# Designing a nanobody against a probable redox protein

The target is a C_GCAxxG_C_C family probable redox protein from *Denitrobacterium detoxificans*.

Target sequence: MNQPDIEKRVMHAHELHERGYNCAQSVACACADLVGFDEATAFKATEGLGGGLGGATETCGAILGGAVVLGYATSHGPRDPHTKLQTYRLTSQLAQRFKQKNTSTICEELKGLTGGPVLRSCPGCIEDALRMTLALLEDAPRP

Starting nanobody, numbered sequentially along its chain: DVQLQASGGGSVQAGGSLRLSCVASQNVPGFLALGWYRQVPGSQRERVALIVVDRITYAGSVEGRFTISRDNAKNSIYLQMNNLKPEDSAVYYCRAFDGYDYWGQGTQVTVSS

Predicted structure:
Amino acid sequence: MNQPDIEKRVMHAHELHERGYNCAQSVACACADLVGFDEATAFKATEGLGGGLGGATETCGAILGGAVVLGYATSHGPRDPHTKLQTYRLTSQLAQRFKQKNTSTICEELKGLTGGPVLRSCPGCIEDALRMTLALLEDAPRP
Amino acid sequence: DVQLQASGGGSVQAGGSLRLSCVASQNVPGFLALGWYRQVPGSQRERVALIVVDRITYAGSVEGRFTISRDNAKNSIYLQMNNLKPEDSAVYYCRAFDGYDYWGQGTQVTVSS
């Protein structure tokens, strides 16, 4: 994917977030058409992944939204349930790259909710996870 | 945009009580996180009490003495502070978070021995 197309998707994810999508919904819905994922279904499927799984103590929703996209792109579905390790290689790289850039993958640490500094804003997390997901999609095995 | 207005600070003697209030210009039910933080001069702000959805946590130093609550109909959050100690003296700030941060202007609490 070329750089102008990447920037267009980043802007779209931010627009979705401003309209009320959570971080997971913003990333997943901004990528949904690339992987043949129905946007309305992606929205509902990722709603529970926002807010660090609702309590801020867990993984950033932007990362989890990207993981859903990578899984949807690489999975052969229930009739061939043997693609999980190749999916894990991509989703672990997503988390690893995000952690290298932002120090943490945990919602409350990233947002400084427990008293530390803000490590990355929600719009920043969306942008970073989206860019990393798009890069990893280029490397994804085709089903 | 969202504005937060903090109030209820003042001077009390040790062992006393105060109730802090924070009124949001809109939509308290829609925030992921609502909280109270405090700061003394020369130090970083520290978390005092935090609500994330329905999960409530406190700093260890205030647990059992302070209670955070909210009134969604009034777009307000509160901090009930009981058995106040001189080390509780600080500026208290309310915070709301919905993907964006909003901070109140602060309210001074001074506890004399």

Every target–binder structure here is a computed model, and every binding outcome a prediction rather than a measurement.

## Mutant 1

Problem: The binder's G99, in CDR3, only grazes target H17, C122 and P123. What does G99→N do?

Solution: Predicted binding is greatly improved. N99 packs against target H17 and hydrogen-bonds to its side chain and to the backbone of H17 and Y21. The amide probably reaches polar partners that glycine cannot. This becomes the working design.

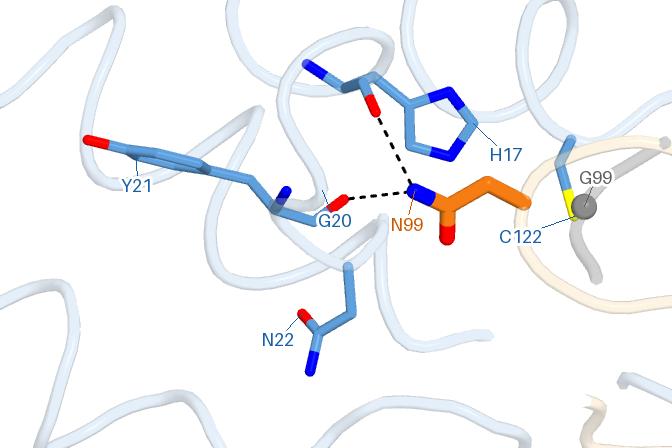
G99→N, with the old residue gray, the new orange, and target H17, G20, Y21, N22 and C122 blue. Here and below, any dashes link polar atoms that lie close in one sampled model; the text follows the consensus of the predictions, so the two can differ.

## Mutant 2

Problem: Binder V53, in CDR2, brushes target G54, while N99 bonds to target H17 and Y21. How do V53→L and N99→T fare together?

Solution: The pair ranks far lower and is dropped. L53 rests against target G54. T99 keeps the contacts with the H17 side chain but loses the backbone bonds. That loss is a plausible cause, though neither swap is tested alone.

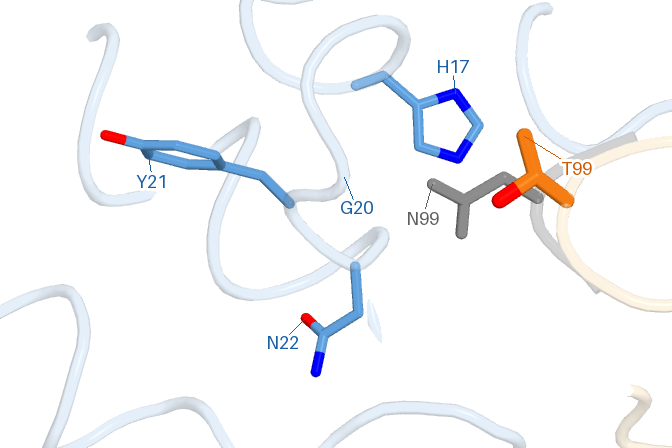
N99→T beside target H17, G20, Y21 and N22.

## Mutant 3

Problem: Binder L32, in CDR1, lies against target G51, and Y100, in CDR3, against target H17, E18 and P123. What follows from L32→G with Y100→P?

Solution: Predicted affinity is much lower, so neither swap stays. The binder cannot be placed reliably, leaving no contacts to interpret. Both swaps remove packing surface, and glycine's flexibility or proline's rigidity may also disturb the loops.

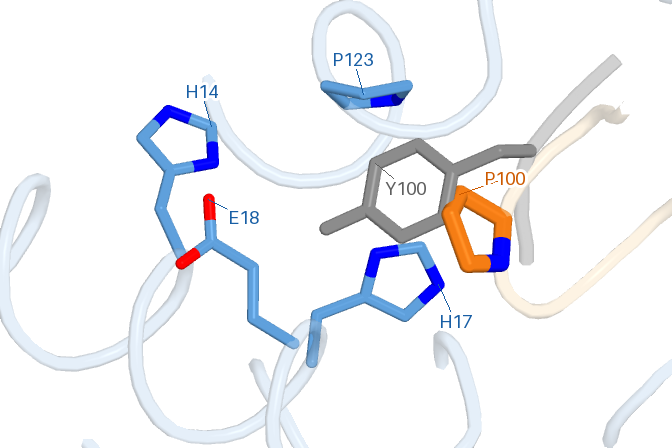
Y100→P near target H14, H17, E18 and P123.

## Mutant 4

Problem: Binder L32 still meets target G51, and Y100 target H17, E18 and P123. What about L32→Q with Y100→F?

Solution: This pair is predicted to improve binding, and both swaps enter the working design. Q32 stays against target G51 and adds hydrogen bonds to the G51 and G54 backbone. F100 preserves tyrosine's packing, suggesting the hydroxyl is dispensable. Glutamine may suit this glycine-rich loop's accessible backbone, but the credit cannot be divided.

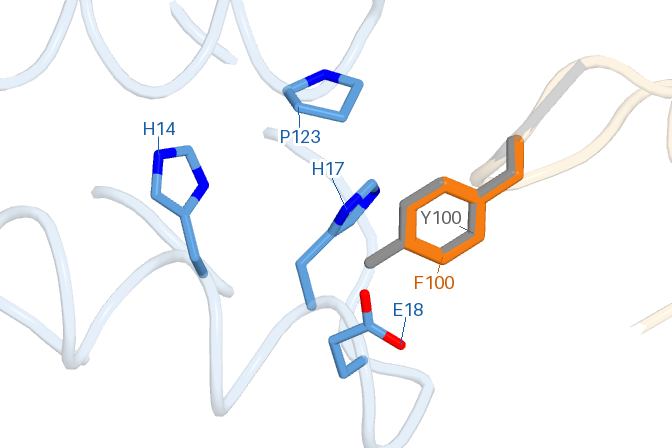
Y100→F near target H14, H17, E18 and P123.

## Mutant 5

Problem: In CDR2, binder V52 sits against target G55. How does V52→N compare?

Solution: Predicted binding is reduced, and valine stays. N52 still touches target G55 and adds a hydrogen bond to its backbone, but binder L50 loses its packing with target L113. The new bond may not repay that loss and the cost of stripping water from an amide.

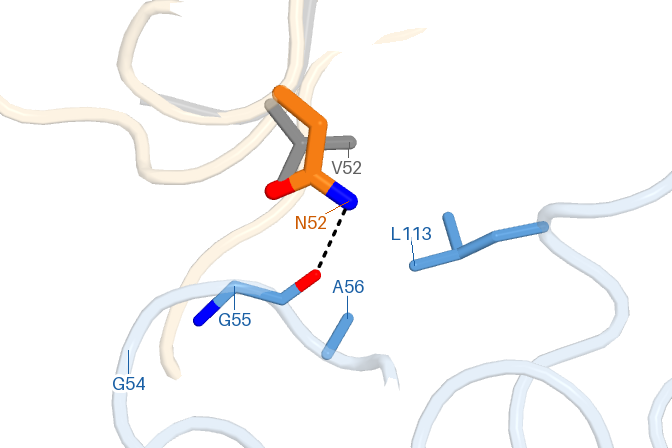
V52→N with target G54, G55, A56 and L113.

## Mutant 6

Problem: The binder's F97, in CDR3, presses against target K111 and C122. What should we expect of F97→N?

Solution: The mutant ranks higher and becomes the working design. N97 hydrogen-bonds to target K111 and packs against K111 and L113. Binder Q32 and the backbone of binder D98 also gain bonds to K111. Replacing the ring probably lets polar groups gather around the lysine.

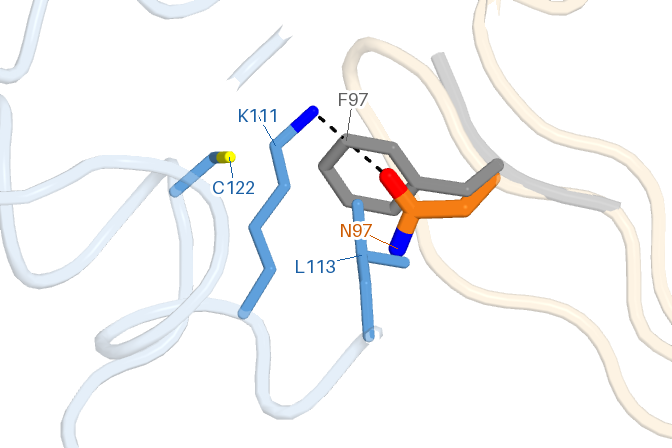
F97→N among target K111, L113 and C122.

## Mutant 7

Problem: Binder R95, in CDR3, hydrogen-bonds to the backbone of target K111 and G112. What happens with R95→Q?

Solution: The swap is expected to hurt badly and is discarded. Q95 merely skims target L113. In the binder's framework, Y37 loses its packing and backbone bond with L113, although R47 gains a bond there. Arginine's reach and hydrogen-bond donors seem well matched to this loop's carbonyls.

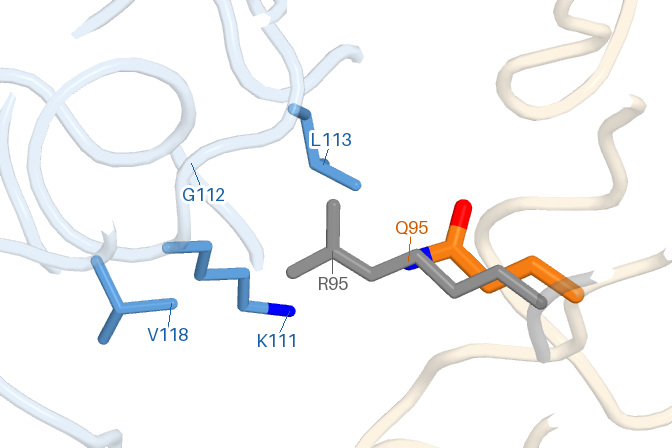
R95→Q beside target K111, G112, L113 and V118.

## Mutant 8

Problem: Binder D101, in CDR3, has only glancing contact with target V118. Where does D101→R rank?

Solution: It ranks far lower, so aspartate remains. R101 packs against V118, but binder N97 loses its hold on target K111, and binder Y37 its packing with target L113. Reversing the charge near K111 and the binder's own R95 may unsettle the polar network.

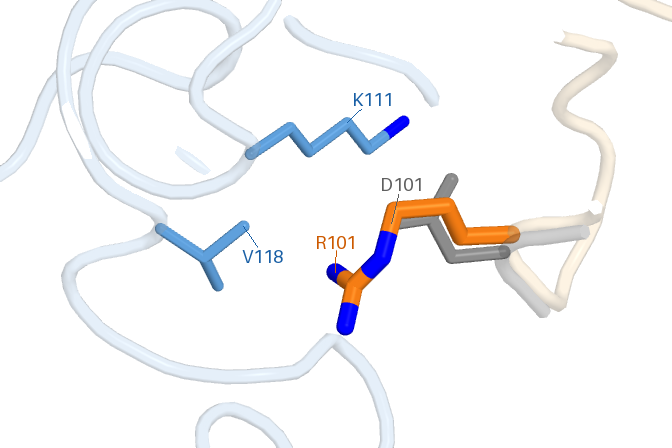
D101→R with target K111 and V118.

## Mutant 9

Problem: Binder V53 grazes target G54, and R95 bonds to the target backbone at K111 and G112. What do V53→Y and R95→L bring?

Solution: Predicted binding is sharply reduced, and both are set aside. Y53 lies against target G54 and G55, while L95 makes no lasting contact. Binder Y37 shifts from target L113 to G112, V52 leaves target G55, and R47 meets target G115. Given mutant 7, losing arginine could suffice; tyrosine's share is unknown.

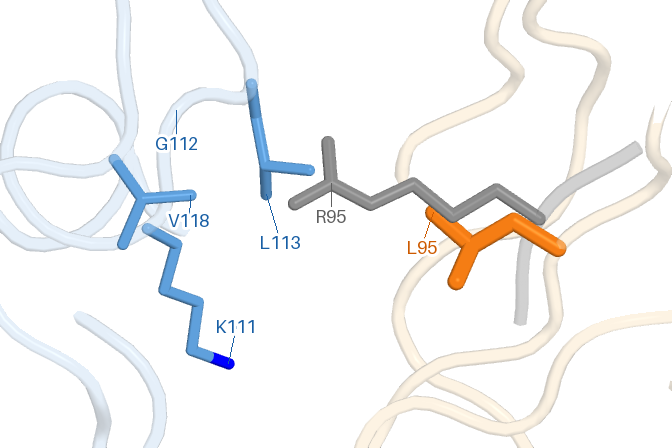
R95→L beside target K111, G112, L113 and V118.

## Mutant 10

Problem: Binder R55, in CDR2, forms a salt bridge with target E108 and bonds to the G55 backbone. Binder N99 bonds to target H17 and Y21. How does R55→Q with N99→Q fare?

Solution: Predicted affinity is lower, and the working design stands. Q55 has no stable target contact, and binder Y37 stops packing against target L113. Q99 keeps asparagine's bonds and adds one to the target's N22 backbone. Losing R55 looks the likelier cause, though it is not isolated.

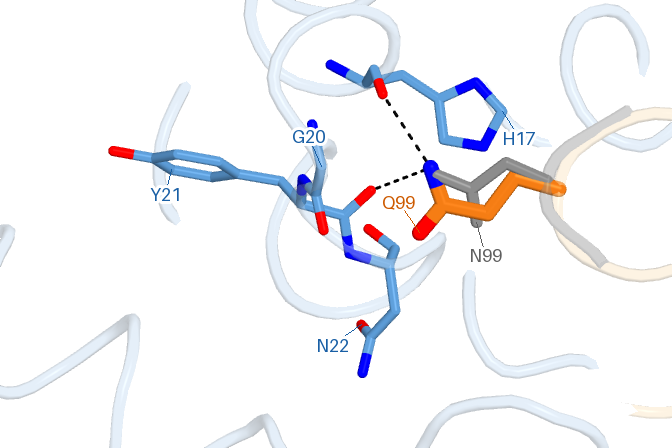
N99→Q beside target H17, G20, Y21 and N22.

## Mutant 11

Problem: Binder L50, in CDR2, leans on target L113, while R95 bonds to target K111 and G112. What comes of L50→Y with R95→H?

Solution: Together they are predicted to impair binding severely, and neither is kept. Y50 still meets L113, but H95 only brushes it and lacks arginine's bonds. Binder Y37 again loses L113 as R47 bonds to its backbone. The resemblance to mutant 7 points toward position 95, without clearing the tyrosine.

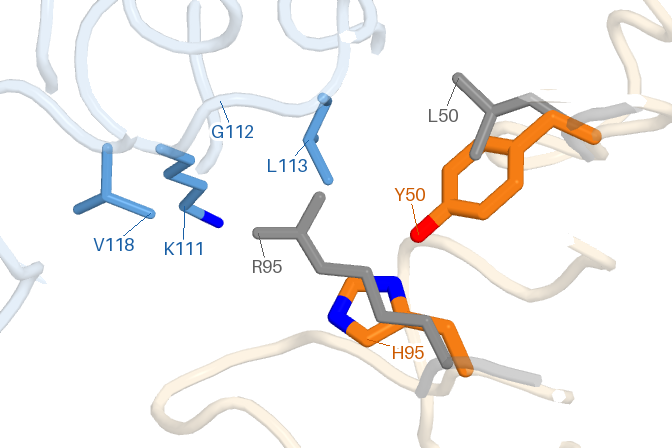
R95→H and L50→Y with target K111, G112, L113 and V118.

## Mutant 12

Problem: With binder L50 resting on target L113, what does L50→W do alone?

Solution: Predicted affinity is far lower, so leucine stays. W50 finds no steady contact. Binder Y37 loses its bond and packing with L113, and N97 its packing with target K111, while R47 gains a bond to the L113 backbone. Tryptophan is probably too bulky here.

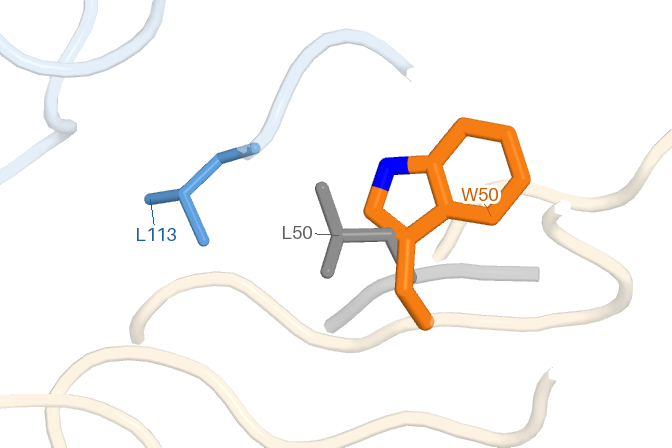
L50→W next to target L113.

## Mutant 13

Problem: Binder R95 reaches the backbone of target K111 and G112. How does R95→M compare?

Solution: It ranks much lower and is dropped. M95 just grazes target L113, binder Y37 trades its L113 contacts for a backbone bond to target G112, and N97 stops packing against L113. Methionine is long but has no side-chain hydrogen-bond donor, suggesting that length alone is insufficient.

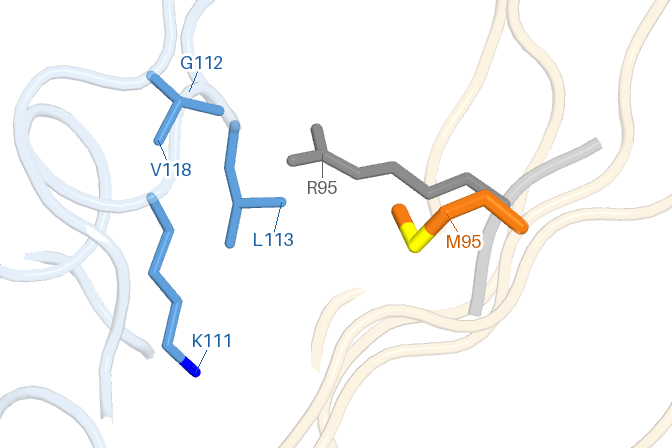
R95→M beside target K111, G112, L113 and V118.

## Mutant 14

Problem: Binder L50 packs against target L113. What is the effect of L50→I?

Solution: Predicted binding is essentially unchanged, and the working design keeps leucine. I50 maintains the contact, while binder Y37 loses its packing with L113 but retains its hydrogen bond. An aliphatic side chain of the same size apparently serves about as well.

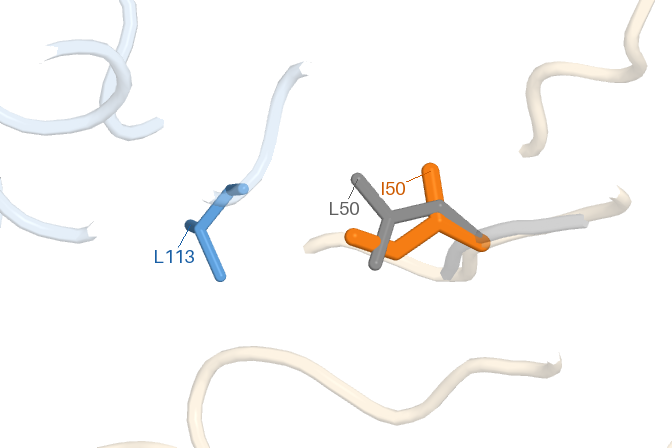
L50→I next to target L113.

## Mutant 15

Problem: Binder Q32 bonds to target G51, G54 and K111, and N99 to target H17 and Y21. What results from Q32→L with N99→S?

Solution: The pair is expected to hurt greatly and is not adopted. L32 touches G51 and K111 without hydrogen bonds. S99 holds the H17 side chain but loses the backbone bonds. Binder N97 also loses packing with target K111, and F100 with target H17 and E18. Both missing amides may contribute.

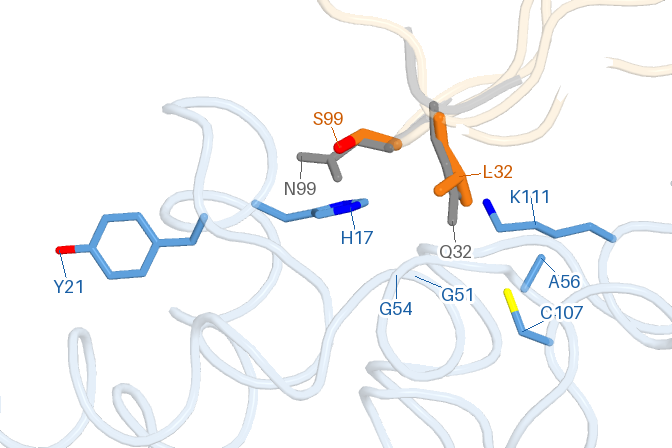
N99→S and Q32→L with target residues including H17, Y21, G51, G54 and K111.

## What this target wants

The best design carries L32→Q, F97→N, G99→N and Y100→F. Its predicted binding is far better than the starting design's, and its interface is modelled with confidence.

Final sequence: DVQLQASGGGSVQAGGSLRLSCVASQNVPGFQALGWYRQVPGSQRERVALIVVDRITYAGSVEGRFTISRDNAKNSIYLQMNNLKPEDSAVYYCRANDNFDYWGQGTQVTVSS

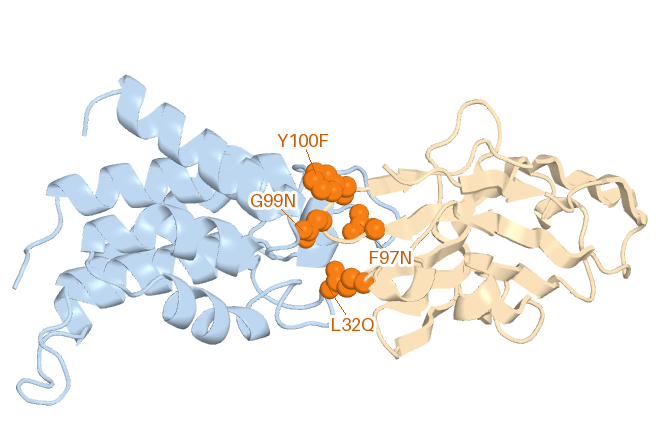
The final complex, with the target pale blue, the binder pale orange and the changed side chains as orange spheres.

The predictions favor side chains that hydrogen-bond to the target's loop backbone. On the binder, that means asparagine at 99 for target H17 and Y21, arginine at 95 for K111 and G112, and probably glutamine at 32 for G51 and G54. Binder Y37's bond to target L113 and R55's salt bridge to target E108 also appear worth preserving. Facing target K111, binder position 97 does better with asparagine than phenylalanine.

For packing, the models favor leucine or isoleucine at binder position 50, valine at 52 and probably an aromatic ring at 100. They argue against replacing R95, and against tryptophan at 50, asparagine at 52 and arginine at 101. Serine or threonine at 99, larger residues at 53, glycine at 32 and proline at 100 also look unfavorable, though each appears only alongside another swap. An added contact is not expected to help if it costs the interactions around it.